Side-chain swaps in a minibinder against a DUF465 protein

The starting design is an 85-residue helical minibinder that lies across helices and loops of its target, a DUF465 domain-containing protein from Sphingomonadales. Nothing here has been made or tested, so structures and binding effects alike are predictions.

Target: MSAHTPHELHEEFPHDAAMLTRLKLTDNHFCNLAGRYHALNRSIHRIEVEIECSSDAYLTRLKKQRLMLLDEIAALIEDAESKLVETQATPTPAAARLFGRNGDPITA

Starting binder: GKPTIVERQRRRLEAWLRNLARIRLKASHALGLPGWVVFDWAAPPEEFSPEMRERIERAIRKIRREARKAAERRLAEYKEVYPGQ

Computed backbone of the complex, before any changes:
Amino acid sequence: MSAHTPHELHEEFPHDAAMLTRLKLTDNHFCNLAGRYHALNRSIHRIEVEIECSSDAYLTRLKKQRLMLLDEIAALIEDAESKLVETQATPTPAAARLFGRNGDPITA
Amino acid sequence: GKPTIVERQRRRLEAWLRNLARIRLKASHALGLPGWVVFDWAAPPEEFSPEMRERIERAIRKIRREARKAAERRLAEYKEVYPGQ
């Protein structure tokens, strides 16, 4: 295998590292999709670097499946973000007391 | 008629880029701030120091620029695998 496999999830979602880590720890559906994505991406990479043989039609079919998995993962990220925006847009009373109006910690 | 797969993905990615609440959430995480601080950003801007506001604005611009590049790469992949669309 080459030293670099393109299309890794952290490369496809460069500003979602925290969310990807959270979903990996908390969401079994995400883990299933991510596992399937990694396996499919490794298969595509082996064909593209000519370690495995494939027809052009078969490779195209695998790439369509990779895009479909990527879209499903994106939807999970978007859904989790929407839930976080709702909860973080209205701070708890404790959080409001800890941070001032501009977000700086309230010092004694 | 029905929009093509490529047209659907273009529209979805543009909607993602327009979602300022999500962009602001990502910026707050990158800067180590509570998310509601950046969500409240459109409130009176004089409540932030000039330096903090510039840091937030830079983070938002960077994230939006990089998200657009990622969206363009994904769209190119769709055009590659669906060449008639």

Binder helices 1 and 2 offer R12, R22 and K26 to the target's acidic D16, D71, E78 and E81, while binder L25 rests on target L84 and V85. Helix 3 sets W36 against target P91 and F99. Helix 4 runs from target H15 to the helical stretch between T60 and L70. Each mutant is built on the current lead, the best design so far, and compared with it. All swaps are in the binder.

1. G35L+E66D. G35 in helix 3 grazes target Q88, and E66 in helix 4 hydrogen-bonds to target H15. The mutant shows a predicted gain in affinity and becomes the current lead. L35 packs against target Q88 and A89, while D66 keeps the H15 bond and adds target P14. Binder H29 and K62 also reach target A18 and H15, respectively. The extra packing probably helps, though neither swap can be credited alone.

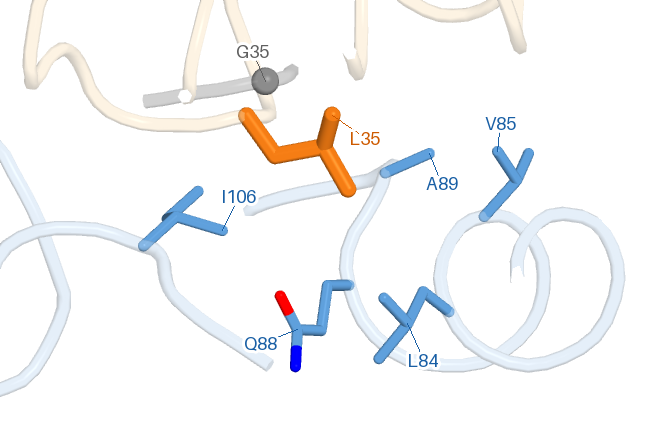
G35L near target L84, V85, Q88 and A89, with the old side chain gray, the new one orange and target residues blue. These views use one predicted model apiece and draw its polar contacts as dashes; the text follows the consensus of the predictions, so the two can differ.

2. R12K. In the current lead, R12 in helix 1 hydrogen-bonds to the backbone of target D71. Predicted binding is essentially unchanged, so R12 stays. Lysine finds no lasting partner, and binder W16 leaves target E78, which suggests these helix 1 contacts contribute little.

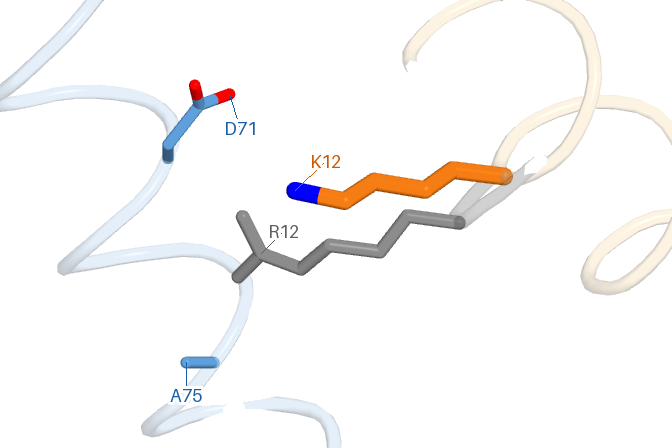
R12K beside target D71 and A75.

3. R22H+Y78E. R22 in helix 2 lies against target E78 and E81, while Y78 in helix 4 rests on target L67 and hydrogen-bonds to D71. The modelled hold is far looser, and the pair is dropped. The binder cannot be placed reliably, so there are no new contacts to read. Losing a positive charge at one acidic patch and adding a negative charge at another could each hurt.

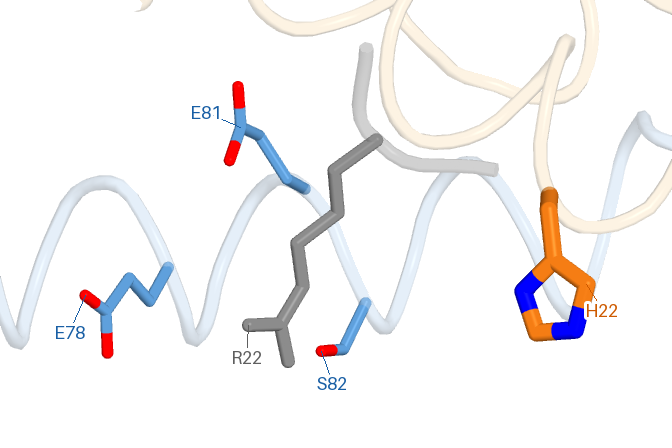
R22H overlaid on the earlier pose, with target E78, E81 and S82.

4. D66T. D66 touches target P14 and hydrogen-bonds to H15. In predicted binding, the mutant parallels the current lead, which stands. Threonine only packs against H15, and binder K62 loses its contact with that histidine, so the hydrogen bond seems dispensable.

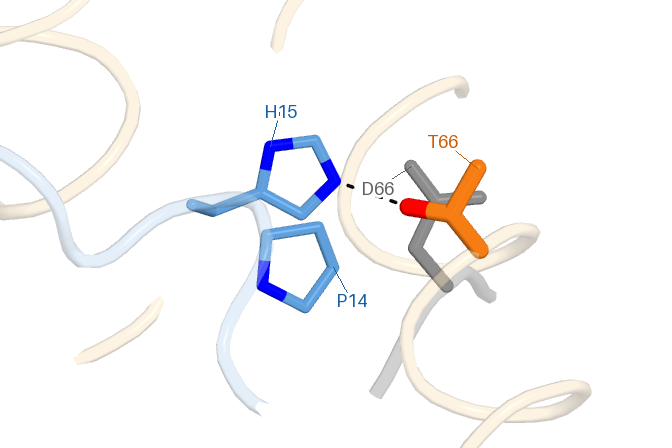
D66T beside target P14 and H15.

5. L35T. L35 sits against target Q88 and A89. Predicted affinity stays about the same, and leucine is retained. The binder shifts: T35 touches only Q88, binder L25 leaves target V85, and binder Y78 packs against target D71. These changes may offset one another.

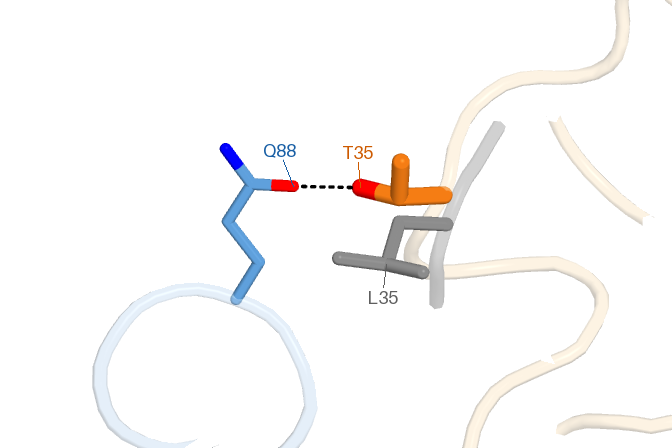
L35T near target Q88, with the old binder overlaid on the new pose.

6. L35P+W41Y. Both are in helix 3, where L35 contacts target Q88 and A89 and W41 brushes A89. The prediction is no real change in affinity, and neither swap is kept. Proline still meets Q88, while tyrosine has no steady partner. Together with L35T, this suggests that position 35 need not be leucine.

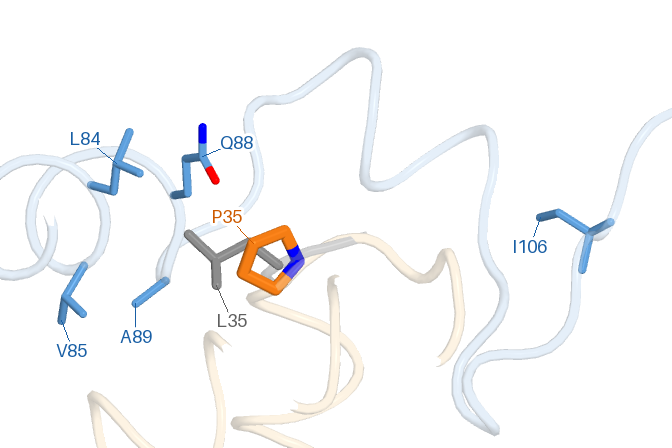
L35P among target L84, V85, Q88 and A89.

7. P44A. P44 lies in the loop after helix 3 and makes no sustained target contact. Predicted binding improves, making this the current lead. Alanine has no steady contact either, but binder W36 regains a backbone hydrogen bond to target Q88, seen in the starting design, and packs against target T90. Removing proline's backbone constraint may let helix 3 settle better.

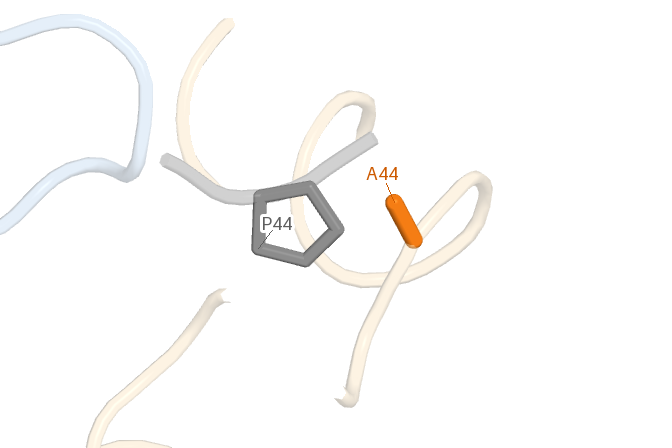
P44A with the old binder overlaid on the new pose and no target residue near enough to draw.

8. E47D. Loop residue E47 just reaches target N102. The computed hold is neither tighter nor looser, so E47 stays. The shorter aspartate has no steady partner, but there was probably little to lose.

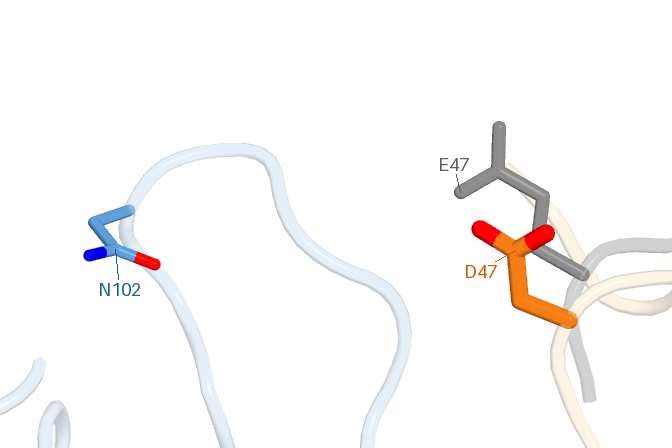
E47D near target N102.

9. V37G+I63G. V37 in helix 3 leans on target F99, and I63 in helix 4 on target H15. Modelled binding falls far below that of the current lead, and both swaps are discarded. Neither glycine holds a contact, and the binder shifts. Its R22 pairs with target D16 and stops packing against E78, while its A21 and L25 leave target V85 and L84, respectively. Lost hydrophobic packing and glycine's poor helix propensity are plausible causes at either site.

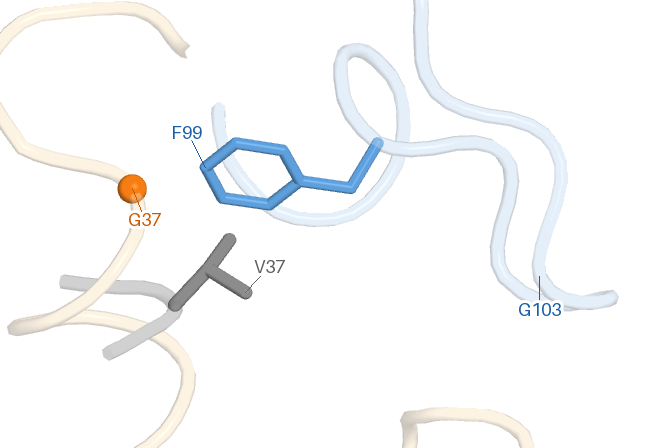
V37G beside target F99 and G103.

10. A67M. A67 in helix 4 lightly touches target P14. Predicted affinity goes up, and this becomes the current lead. Methionine also only skims P14, so its own contacts don't explain the gain. Elsewhere, binder R22 hydrogen-bonds to target S82 and binder R74 forms a salt bridge with target E12, although binder E77 also nears that like-charged glutamate. The benefit may come from subtly different seating.

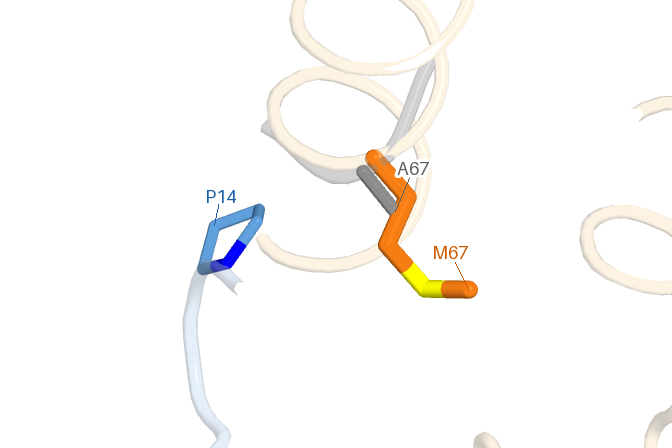
A67M beside target P14.

11. E47D. In the current lead, E47 now forms a salt bridge with target R101. The mutant shows no appreciable change in predicted affinity and is set aside. Aspartate loses the bridge, presumably for lack of reach, so this pairing appears to be worth little.

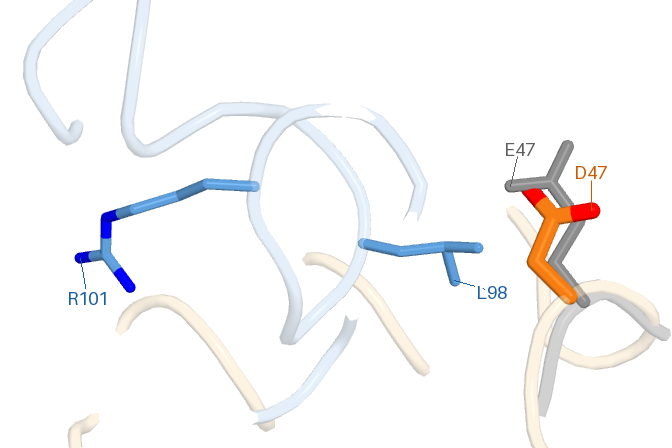
E47D near target L98 and R101.

12. R12K+W36I. R12 pairs with target D71. W36 shares a backbone hydrogen bond with target Q88 and spreads over A89, T90, P91, A95, A96 and F99. Computed binding is about unchanged, and the current lead stands. K12 only grazes D71, and I36 keeps just P91. The contacts don't explain why losing so much packing costs so little, though binder E77 moving away from target E12 might compensate.

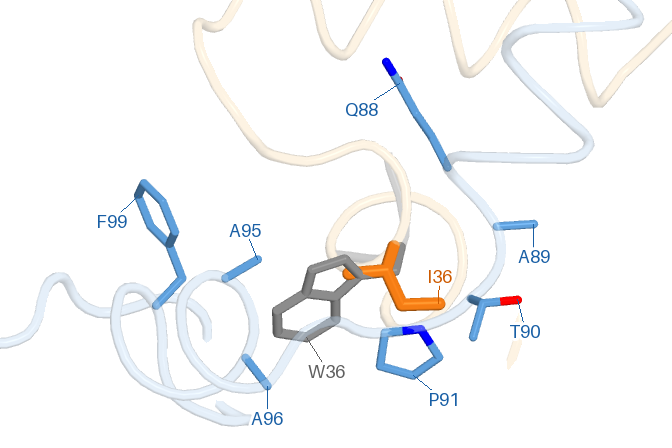
W36I with target Q88, A89, T90, P91, A95, A96 and F99.

13. S49Y. Loop residue S49 makes glancing contact with target N102. The predicted hold is about as tight as before, so serine stays. Tyrosine finds no stable partner, so its ring probably goes unused. Binder E77 again leaves target E12, with no evident benefit.

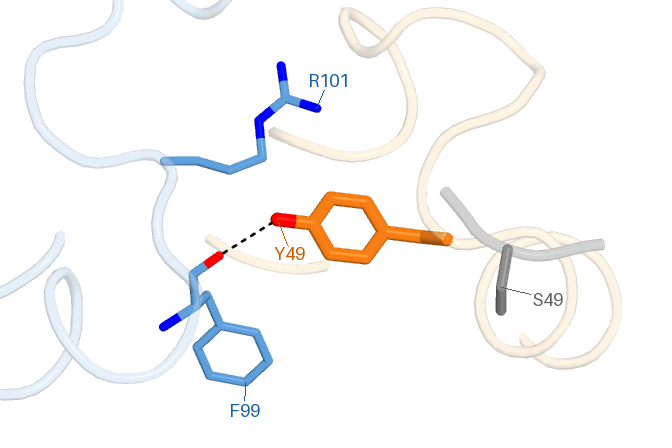
S49Y near target F99 and R101.

14. R22K. R22 lies along target E78 and E81, forming a salt bridge with E78 and a hydrogen bond with S82. Predicted binding matches the current lead, which keeps arginine. Lysine preserves the packing and the S82 bond, and trades the bridge for a hydrogen bond to the E78 backbone. Either long, positive side chain seems to suit this acidic patch.

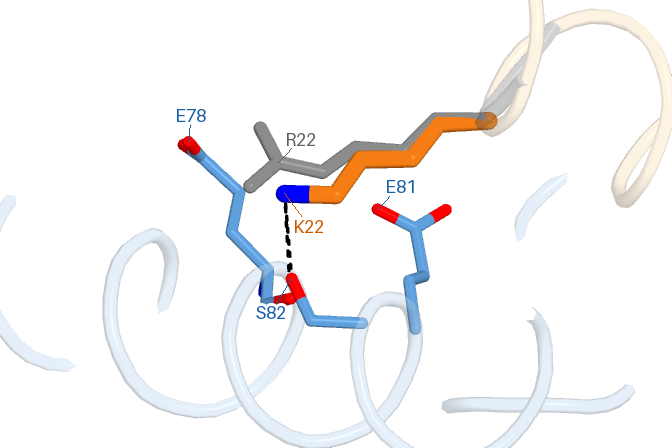
R22K beside target E78, E81 and S82.

15. A70T. A70 in helix 4 nestles against target P14. Predicted affinity stays level, and the swap is not kept. Threonine only brushes target E12 and P14. Binder D66 comes off P14 and binder R73 loses its bond to the target E11 backbone, suggesting that these are minor contacts.

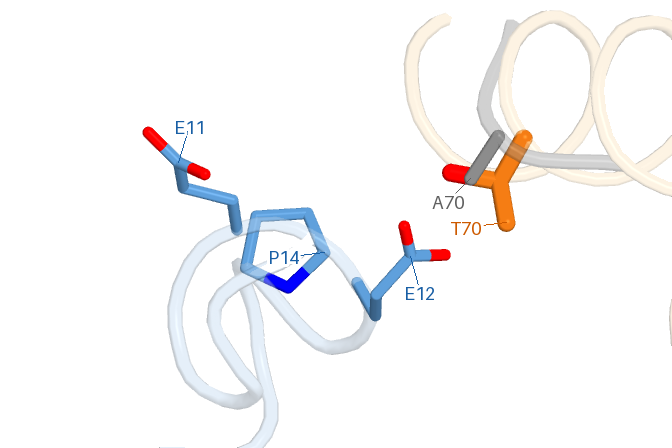
A70T near target E11, E12 and P14.

16. E47R+K62E. E47 pairs with target R101, and K62 in helix 4 rests on target H15. The two charge reversals bring no real change in computed affinity and are left behind. R47 has no steady partner and E62 hardly reaches H15. Binder D40 takes over the bridge to R101, which may cushion the loss.

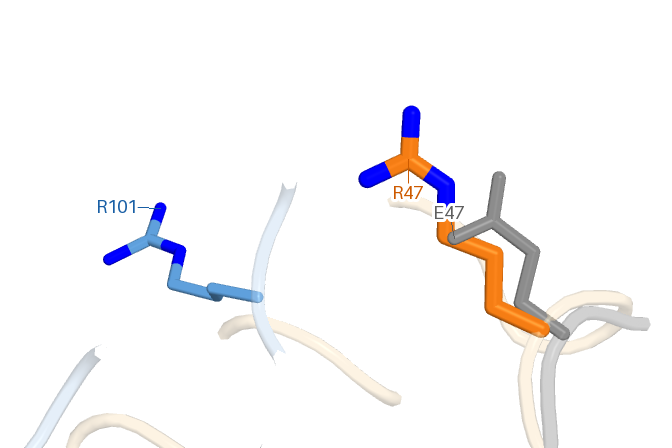
E47R near target R101.

17. E47L. This swap also replaces the glutamate paired with target R101. Predicted binding is effectively unchanged, so E47 remains. Leucine packs against R101 instead, further evidence that this position needs no particular charge.

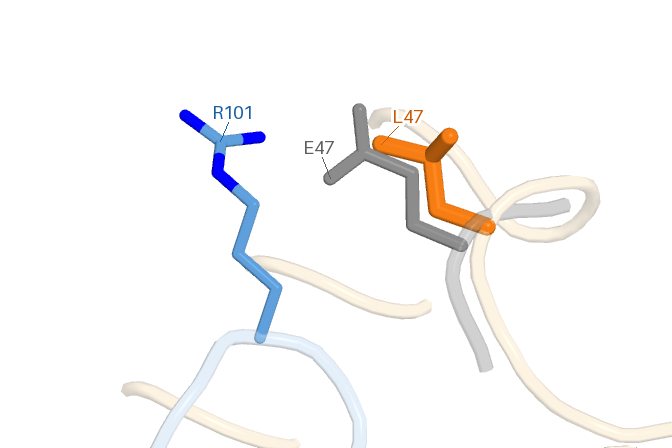
E47L beside target R101.

18. E80W. E80, near the end of helix 4, forms a salt bridge with target K63. The modelled hold neither tightens nor loosens, and E80 stays. Tryptophan merely skims target T60 and K63, and binder F48 leaves target N102. The bridge may be worth little because water competes for both charges.

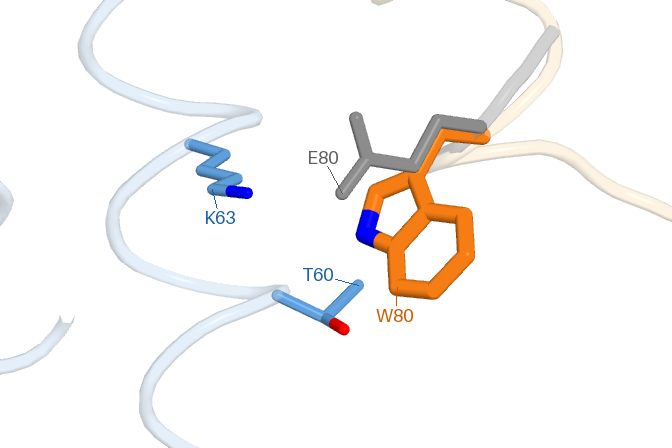
E80W near target T60 and K63.

19. R22A+R74D. R22 engages target E78, E81 and S82, while R74 in helix 4 bonds to both the backbone and the side chain of target E12. Predicted binding underperforms the current lead by a wide margin, and the pair is rejected. No dependable pose emerges. Alanine removes a partner for E78 and aspartate would likely repel E12, but their effects cannot be separated.

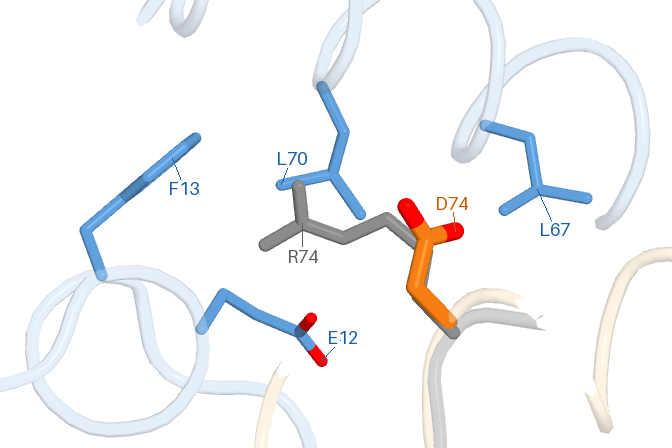
R74D overlaid on the earlier pose, with target E12, F13, L67 and L70.

The best design overall is mutant 10, which carries G35L+P44A+E66D+A67M and is predicted to bind far better than the start.

Final binder: GKPTIVERQRRRLEAWLRNLARIRLKASHALGLPLWVVFDWAAAPEEFSPEMRERIERAIRKIRRDMRKAAERRLAEYKEVYPGQ

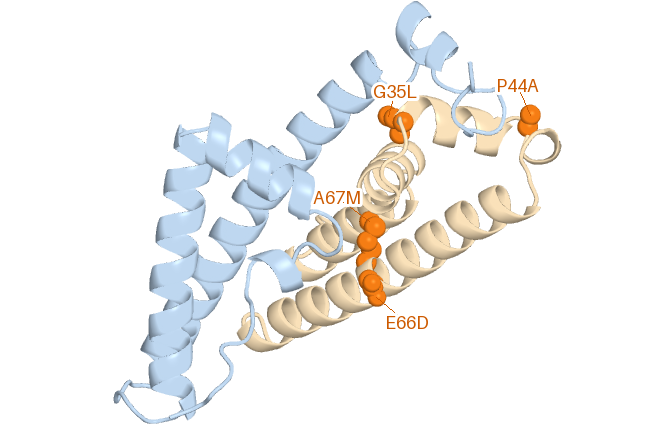
The final complex, with the target pale blue, the binder pale orange and side chains that differ from the start as orange spheres.

So what does this target want? The predictions favor long, positive side chains facing its acidic patches: arginine or lysine at binder position 22 for target E78 and E81, and arginine at 74 for target E12. They also favor keeping binder Y78 against target L67 and D71, and hydrophobic side chains at binder 37 and 63, near target F99 and H15. Every large loss comes from a double swap, so the individual importance of these positions is inferred. Binder L25 and K26 add packing and salt bridges in the model, but are never varied.

Residues with little direct contact matter too: alanine at binder 44 and methionine at 67 each improve predicted binding, apparently indirectly. Binder L35 and D66 help as a pair, yet each accepts substitutes. Positions 12, 36, 41, 47, 49, 62, 70 and 80 tolerate the swaps tried, so broad packing or a salt bridge does not by itself make a residue essential. The predictions argue against putting glycines at helical packing sites, and against stripping the charge from position 22 while placing an acid at 74 or 78.